The surface that the binder covers on its target, an SCP domain-containing protein from the 50 kb inversion clade, consists of an exposed β-strand edge and the loops and helices around it. All structures and binding effects described here, however plausible, are computed rather than measured.

Target sequence: MRMRCRNVVFVTVLSMWWCVCLAQNSPEDFVKAHNKAREEVGVGPVEWDENVANYAKTYMKKMLTDCNMVHSGGTYGENLAGASSELTANDAVNLWLAEKSNYDYNSNSCVNGECMHYTQLVWGETFNIGCAIDKCHNGFTFAICNYDPPGNFVGQKPY

Starting binder: MEIAEEEFRLVRVKRNEDYTTVYFYRVIVLPDGRIIILAYSLRVSNEDVPNVGWYKEYEKRFKQ

Modelled complex:
């Protein structure tokens, strides 16, 4: 998690400037972004789970040398995002969410593009998430979210 | 987002006792040359694996 300070100016009898440090890429950033999308389709919220998050963080740390975008191969559901530029947690989630327009609920299929990052994100039977994001040594950003229970079972609708 | 190039690729299959996990990449190149790689997975019951179209295409491409 990275901290970023912002200047906040108050209008008072004595004008003062001070830095407000806000956590960036926090668990809350990931959870809120997921839950906004889940609310739009009427599924329950996910919660941050420290075991899932530790799994994601441990795996991400192994990948930071080259940003090899390789799935961990474990039992959690998993979305990865990598970019040659900086990403925030919200950026990564929004890249996955952009696939919503490709998902056709009635046929439970992707049309005109990929949709299965989105379907995992809104998977109603998933209750817990854990995510990690950091910059790789080569300048790419690596982002991962893991999902428990996993979703994206072929033949099942996400909601 | 405007996309200059895009590729979709099945990259890994892993069979477990109860299901098979299939792994896909989506590679996006933006007009300014930036690269975005997205990866996701699916779960297919082991008995359904031979019947899914993308698995047969995977076999053609990677199991010559």
């Amino acid at each position: 998690m990275r901290m970023r300070c912002r200047n906040v100016v108050f209008v008072t009898v004595l004008s003062m400037w001070w830095c407000v440090c806000l956590a960036q890429n926090s668990p809350e950033d990931f959870v809120k972004a997921h839950n906004k999308a889940r609310e739009e389709v009427g599924v329950g919220p996910v919660e941050w789970d420290e075991n899932v998050a530790n799994y994601a963080k441990t795996y991400m740390k192994k990948m930071l040398t080259d940003c090899n975008m390789v799935h961990s191969g474990g039992t959690y559901g998993e979305n990865l995002a990598g970019a040659s530029s900086e990403l925030t947690a919200n950026d990564a989630v929004n890249l996955w969410l952009a696939e919503k327009s490709n998902y056709d609920y009635n046929s439970n299929s992707c049309v005109n593009g990929e949709c299965m990052h989105y379907t995992q994100l809104v998977w109603g039977e998933t209750f817990n998430i854990g995510c990690a994001i950091d910059k790789c040594h080569n300048g790419f950003t690596f982002a991962i979210c893991n999902y428990d229970p996993p979703g994206n079972f072929v033949g099942q609708k996400p909601y | 987002m405007e996309i200059a190039e895009e590729e979709f690729r099945l990259v890994r299959v892993k069979r477990n006792e109860d299901y098979t996990t299939v792994y896909f990449y989506r590679v996006i190149v933006l007009p300014d040359g930036r690269i975005i790689i997205l990866a996701y997975s699916l779960r297919v019951s082991n008995e359904d694996v031979p019947n899914v179209g993308w698995y047969k295409e995977y076999e053609k491409r990677f199991k010559q």

The binder's third strand runs along this edge, making backbone hydrogen bonds with target L80, G82 and S84 and, farther on, N152 and V154. Each trial introduces substitutions into the parent sequence, the best binder up to that point, and is compared with it.

## Trial 1: position 39

Substituting A to L at position 39, in the third strand, is superior by the score. Alanine already touches target H71 and L80. Leucine keeps these contacts and the backbone hydrogen bonds while reaching M69 and V70, although binder Y25 loses contact with M69. The larger nonpolar side chain probably fills space that alanine leaves empty. L39 enters the parent sequence.

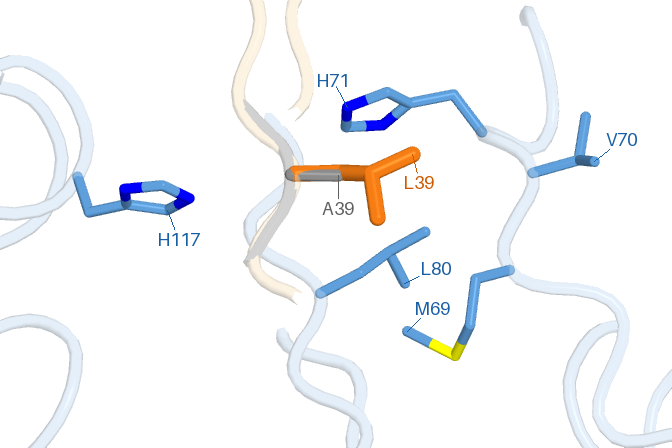
Binder A39L with target M69, V70, H71, L80 and H117, showing the old side chain in gray, the new in orange and target residues in blue. Only one of the repeated predictions is pictured each time, with dashes for its possible hydrogen bonds; only those that persist from model to model count as bonds in the text.

## Trial 2: position 40

With Y to M at position 40, the binder is about as likely to bind, by the model. Methionine lies against target M116 and H117 as tyrosine does, but hydrogen bonds to E114 and H117 disappear. Those bonds appear dispensable when the packing is preserved. Y40 stays.

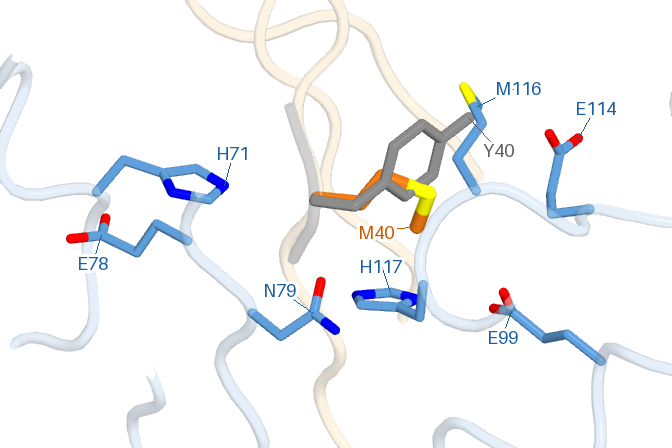
Binder Y40M among target residues including E114, M116 and H117.

## Trial 3: positions 37 and 42

Together, I to E at position 37 and L to V at position 42 make binding more likely, by the model. Glutamate keeps the backbone pairing with target G82 but loses isoleucine's contact with M69, while valine touches M116, N152 and V154 just as leucine does. Binder M1, R12 and R26 also lose contacts. Valine's preference for β-strands may help, but the contacts explain neither the gain nor its source. Both substitutions are carried forward.

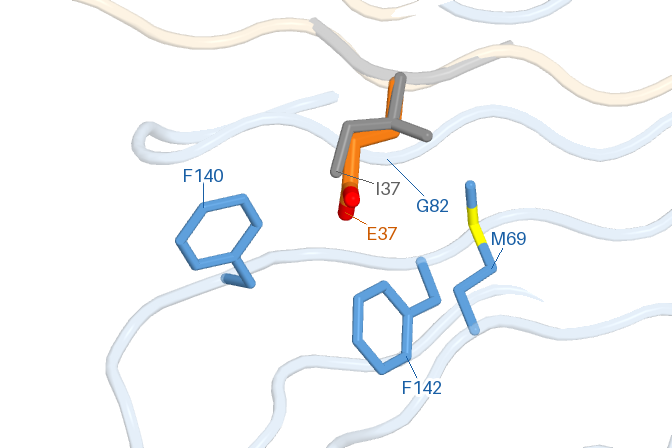
Binder I37E near target M69, G82, F140 and F142.

## Trial 4: position 41

The substitution S to N at position 41 gives a design superior by the score. Serine contributes only a backbone hydrogen bond to target N152. Asparagine retains it, rests against G77 and hydrogen-bonds to the backbone of Y76 and E78. Its amide seems to reach polar main-chain groups that serine is too short to engage. N41 joins the parent sequence.

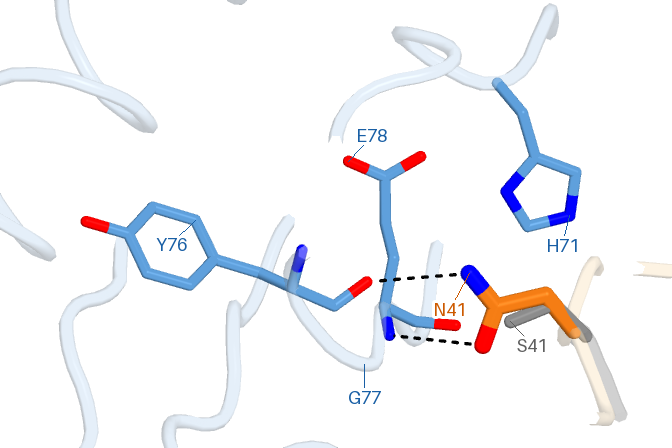
Binder S41N beside target H71, Y76, G77 and E78.

## Trial 5: positions 61 and 62

The score is essentially unchanged by R to V at position 61 with F to R at position 62. In the binder's second helix, R61 only grazes target N108, whereas F62 rests on C110 and M116. Neither replacement holds a steady contact, which suggests that this end of the helix contributes little. The parent sequence stands.

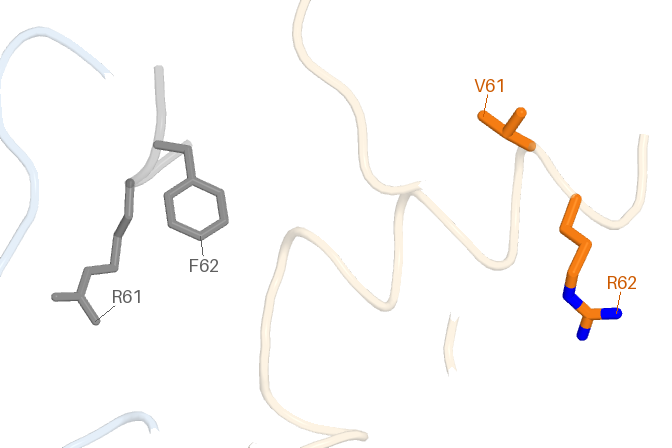
Binder R61V and F62R, with the old binder laid onto the new pose and no target residue near enough to draw.

## Trial 6: position 38

Changing L to K at position 38 leaves the binder less likely to bind, by the model. Leucine sits against target A81, L95 and H117. Lysine keeps H117 and forms a salt bridge with E99, but gives up A81 and L95. The ion pair apparently cannot repay the lost nonpolar packing and the cost of partly burying a charge. L38 is retained.

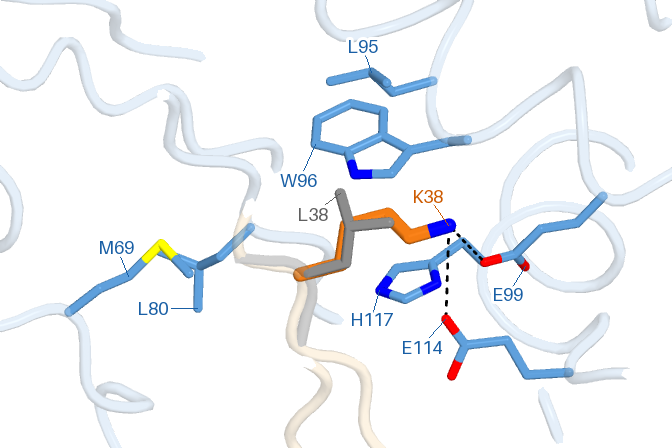
Binder L38K among target residues including L95, W96, E99 and H117.

## Trial 7: position 62

On its own, F to V at position 62 is level with the parent sequence by the score. The smaller valine loses the ring's contacts with target C110 and M116. As in trial 5, that packing appears expendable. The substitution is not adopted here.

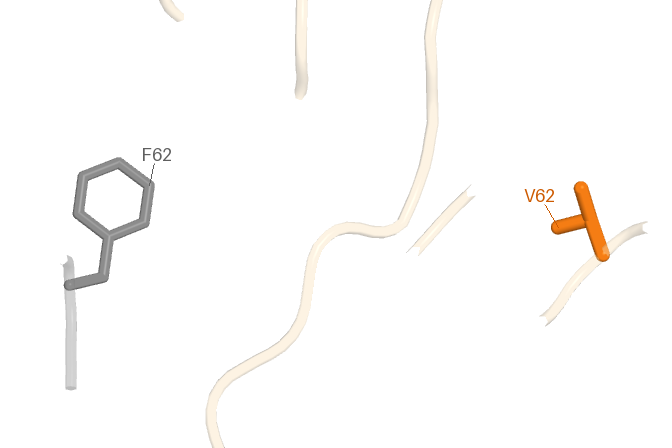
Binder F62V, with the old binder superposed on the new pose and no target residue close enough to show.

## Trial 8: positions 34, 38, 41 and 58

Combining R to H at position 34, L to R at 38, N to S at 41 and Y to R at 58 is far inferior by the score. The model cannot place this binder reliably, so its new contacts are unknown. R34 and Y58 only brush the target in the parent sequence. The likelier causes are a charge replacing L38 and the loss of the N41 amide, given trials 6 and 4, but the effects cannot be separated. None is kept.

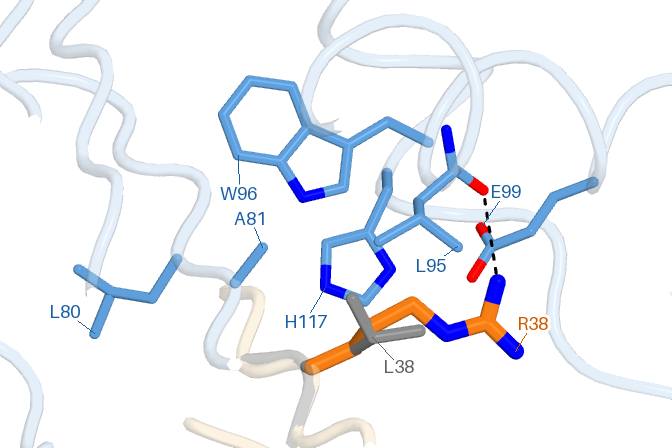
Binder L38R with target L80, A81, L95, W96, E99 and H117.

## Trial 9: positions 40 and 62

Pairing Y to T at position 40 with F to H at position 62 makes binding neither more nor less likely, by the model. Threonine still packs against target M116 and H117, and exchanges the hydrogen bond to E114 for bonds to N79, H117 and the E78 backbone. Histidine makes no lasting contact, while binder F8 and F24 now touch M116. Position 40 evidently accepts quite different uncharged side chains. The parent sequence is unchanged.

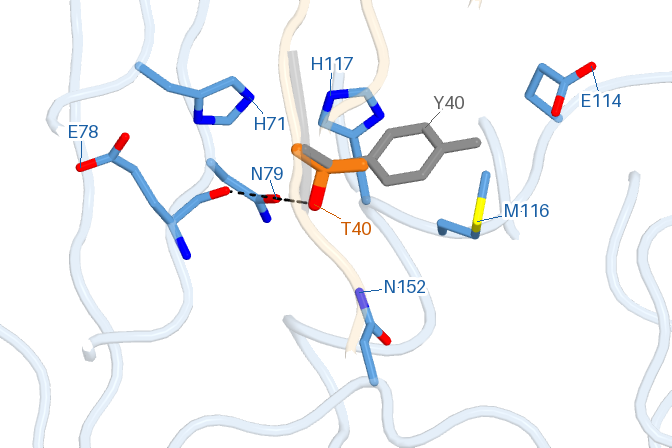
Binder Y40T among target residues including E78, N79, M116 and H117.

## Trial 10: position 14

K to S at position 14, in the first strand, is inferior by the score. Lysine hydrogen-bonds to the backbone of target G73, whereas serine has no stable contact. Binder R43 gains a bond to the Y76 backbone without making up the difference. A long hydrogen-bond donor seems useful for reaching this loop, and K14 remains.

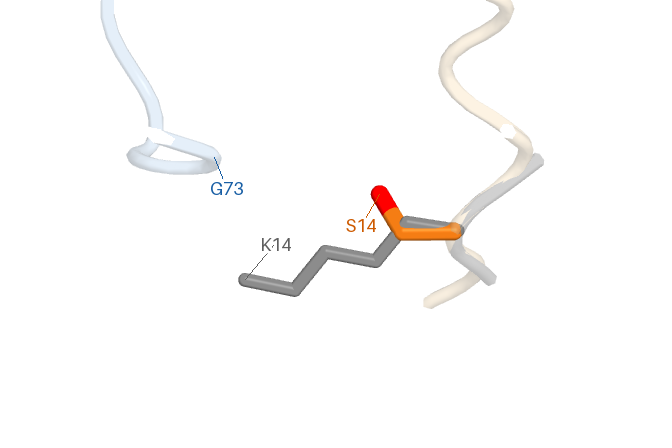
Binder K14S beside target G73.

## Trial 11: positions 19, 38, 43 and 61

A binder with Y to V at position 19, L to S at 38, R to Y at 43 and R to H at 61 is less likely to bind, by the model. V19 loses target F153, and S38 loses A81 and L95. Y43 preserves the packing on P150 and F153 and the backbone pairing, but its side chain bonds to the backbone of T75 and Y76 instead of G151. H61 has no steady partner. Lost nonpolar contact is a plausible cause, though no single substitution can be blamed. All are discarded.

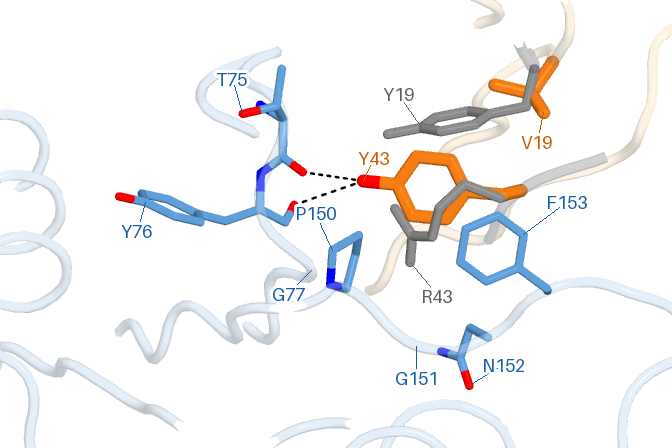
Binder R43Y and Y19V near target residues including T75, Y76, P150, G151 and F153.

## Trial 12: positions 23 and 41

By the score, Y to F at position 23 with N to Q at position 41 is inferior. Phenylalanine keeps tyrosine's packing on target H71 and G73. Glutamine still bonds to the Y76 backbone but only touches E78. Elsewhere, binder Y19 leaves F153, and hydrogen bonds shift at Y40 and R43. The longer amide may fit less well, although the missing hydroxyl at position 23 could also matter. Neither is carried forward.

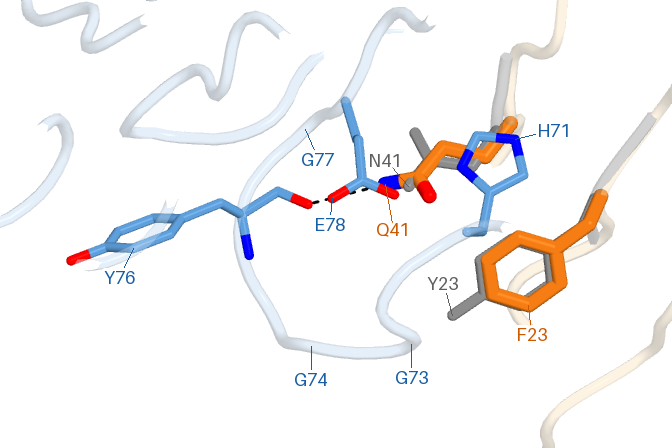
Binder N41Q and Y23F with target H71, G73, G74, Y76, G77 and E78.

## Trial 13: position 37

Shortening E to D at position 37 makes no appreciable difference to the score. Both residues touch target M69 in this comparison and pair with the G82 backbone, and aspartate also packs against G82. Neither forms a salt bridge, which may explain why the reach of the acid matters little. E37 stays.

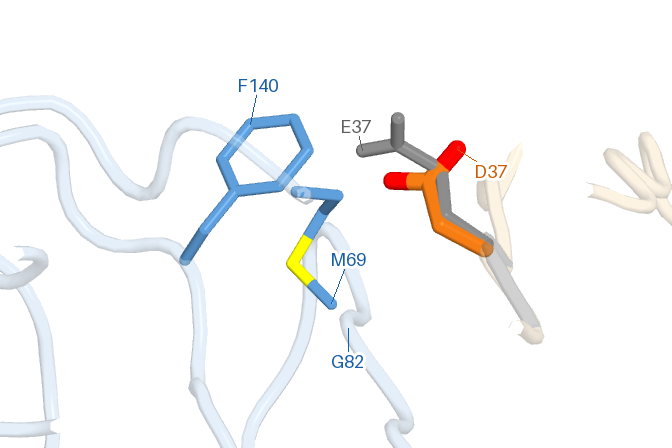
Binder E37D near target M69, G82 and F140.

## Trial 14: position 41

After N to Y at position 41, the design is far less likely to bind, by the model. Tyrosine packs against target G77, E78, G151 and N152 and hydrogen-bonds to Q120 and the G151 backbone, but the bonds to Y76 and E78 vanish. Binder Y23, V42 and R43 each lose a contact, while others form. The ring probably crowds a site suited to a compact amide, so wider contact need not mean a better fit. N41 is retained.

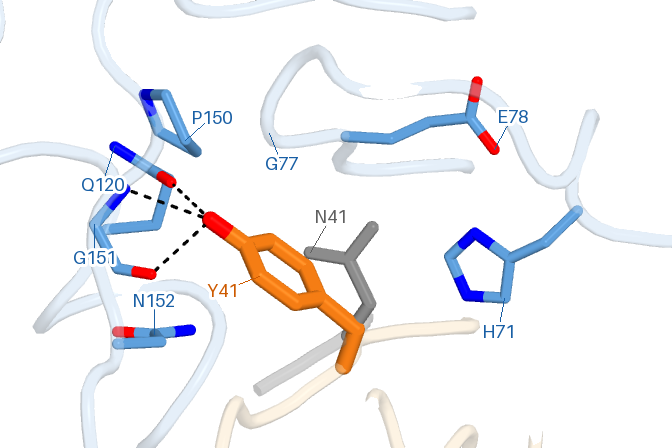
Binder N41Y among target residues including G77, E78, Q120, G151 and N152.

## Trial 15: positions 25 and 44

The pair Y to F at position 25 and V to L at position 44 is inferior by the score. Y25 has only a marginal contact with target M69 and F25 has no steady one, while either residue at position 44 packs on V154. These small differences do not account for the decline. Both substitutions are dropped.

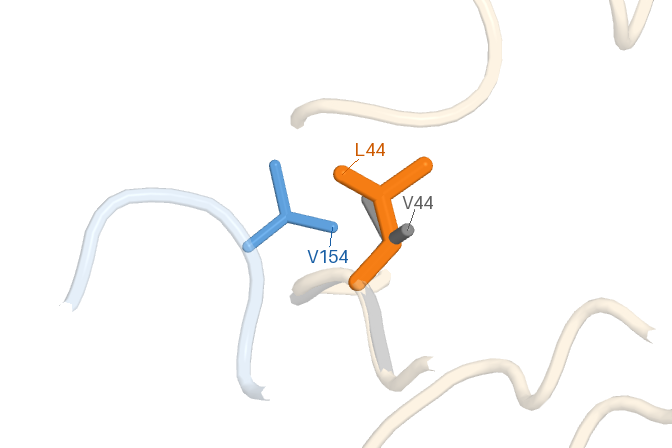
Binder V44L against target V154.

## Trial 16: positions 16, 26, 61 and 62

Introducing N to R at position 16, R to K at 26, R to Y at 61 and F to V at 62 makes the binder more likely to bind, by the model. In a loop where asparagine has no steady contact, R16 hydrogen-bonds to the backbone of target G73 and G74 and lies against T75. K26, in the second strand, forms salt bridges with E99 and E114, which R26 scarcely reaches in the parent sequence. Binder Y40 loses its bond to E114, and binder E6 comes near that like charge.

Y61 and V62 make no stable contact, and V62 alone is neutral in trial 7. R16 and K26 are therefore the likeliest contributors, though neither is tested alone. All four enter the parent sequence.

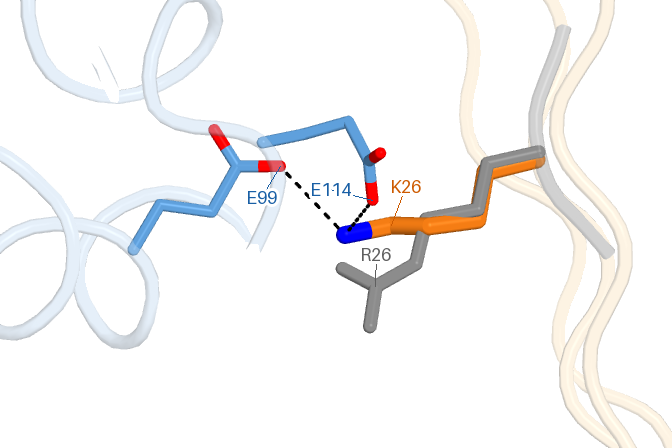
Binder R26K with target E99 and E114.

## Trial 17: position 64

Q to N at position 64 leaves the score about where it is. Neither amide engages the target steadily from the binder's C-terminus, so a neutral result is unsurprising. Q64 remains.

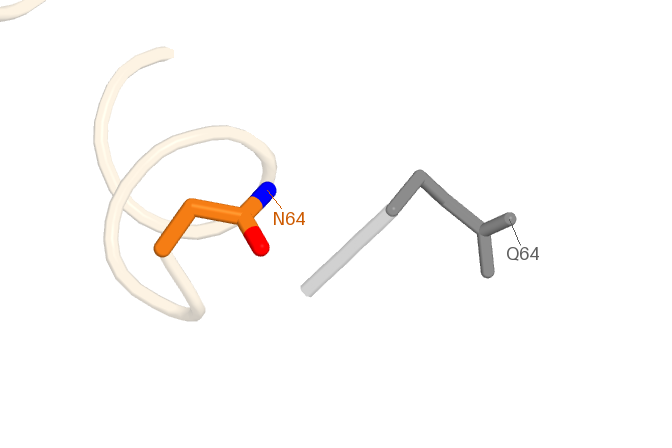
Binder Q64N, with the old binder overlaid on the new pose and no target residue within drawing range.

## Trial 18: positions 40 and 41

With Y to R at position 40 and N to H at position 41, the design is far inferior by the score. No dependable binding arrangement emerges. The substitutions put a charge where Y40 packs on target M116 and H117, and a ring where N41 bonds to Y76 and E78. The ring recalls trial 14, but either change could be responsible. Neither is adopted.

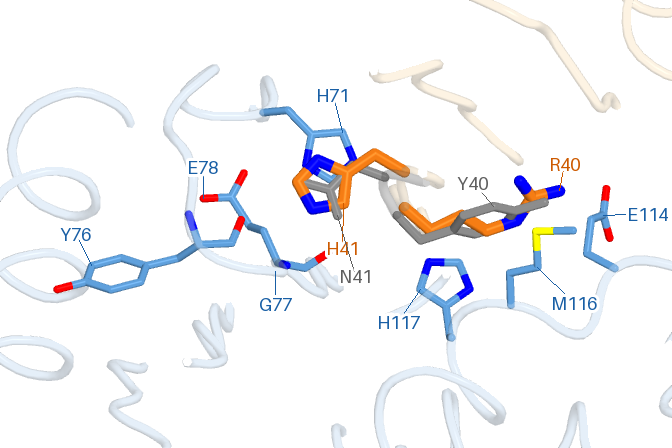
Binder Y40R and N41H among target residues including Y76, G77, E78, M116 and H117.

## What the predictions favor

The best design comes from trial 16 and carries R16, K26, E37, L39, N41, V42, Y61 and V62. It is far superior to the starting binder by the score, and its interface is predicted with confidence.

Final binder: MEIAEEEFRLVRVKRREDYTTVYFYKVIVLPDGRIIELLYNVRVSNEDVPNVGWYKEYEKYVKQ

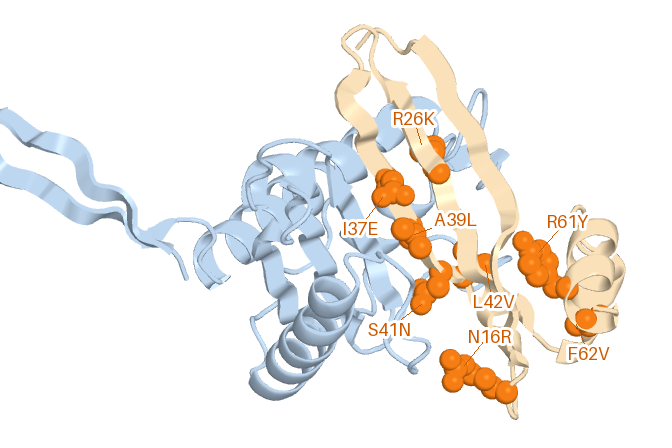
The whole final complex, with the target in pale blue, the binder in pale orange and side chains that differ from the start as orange spheres.

The predictions favor a binder whose third strand, from position 35 to 44, pairs with the target's exposed backbone. Binder positions 38 and 39 are best served by leucine, the first against target A81 and L95 and the second against M69, H71 and L80. Position 41 favors asparagine, a compact amide that bonds to the backbone of Y76 and E78. Position 40 accepts tyrosine, methionine or threonine against M116 and H117, and position 37 accepts either acid. V42, R43 and V44 cover the target's P150 to V154 loop, although their individual preferences remain unresolved.

Around this strand, the model favors lysine at binder position 14, reaching target G73. Less certainly, it favors arginine at 16 for the same loop and lysine at 26 beside E99 and E114. Positions 61, 62 and 64 appear tolerant. The changes to avoid are charged or small polar residues at 38, rings at 41 and a short side chain at 14, while arginine at 40 remains suspect.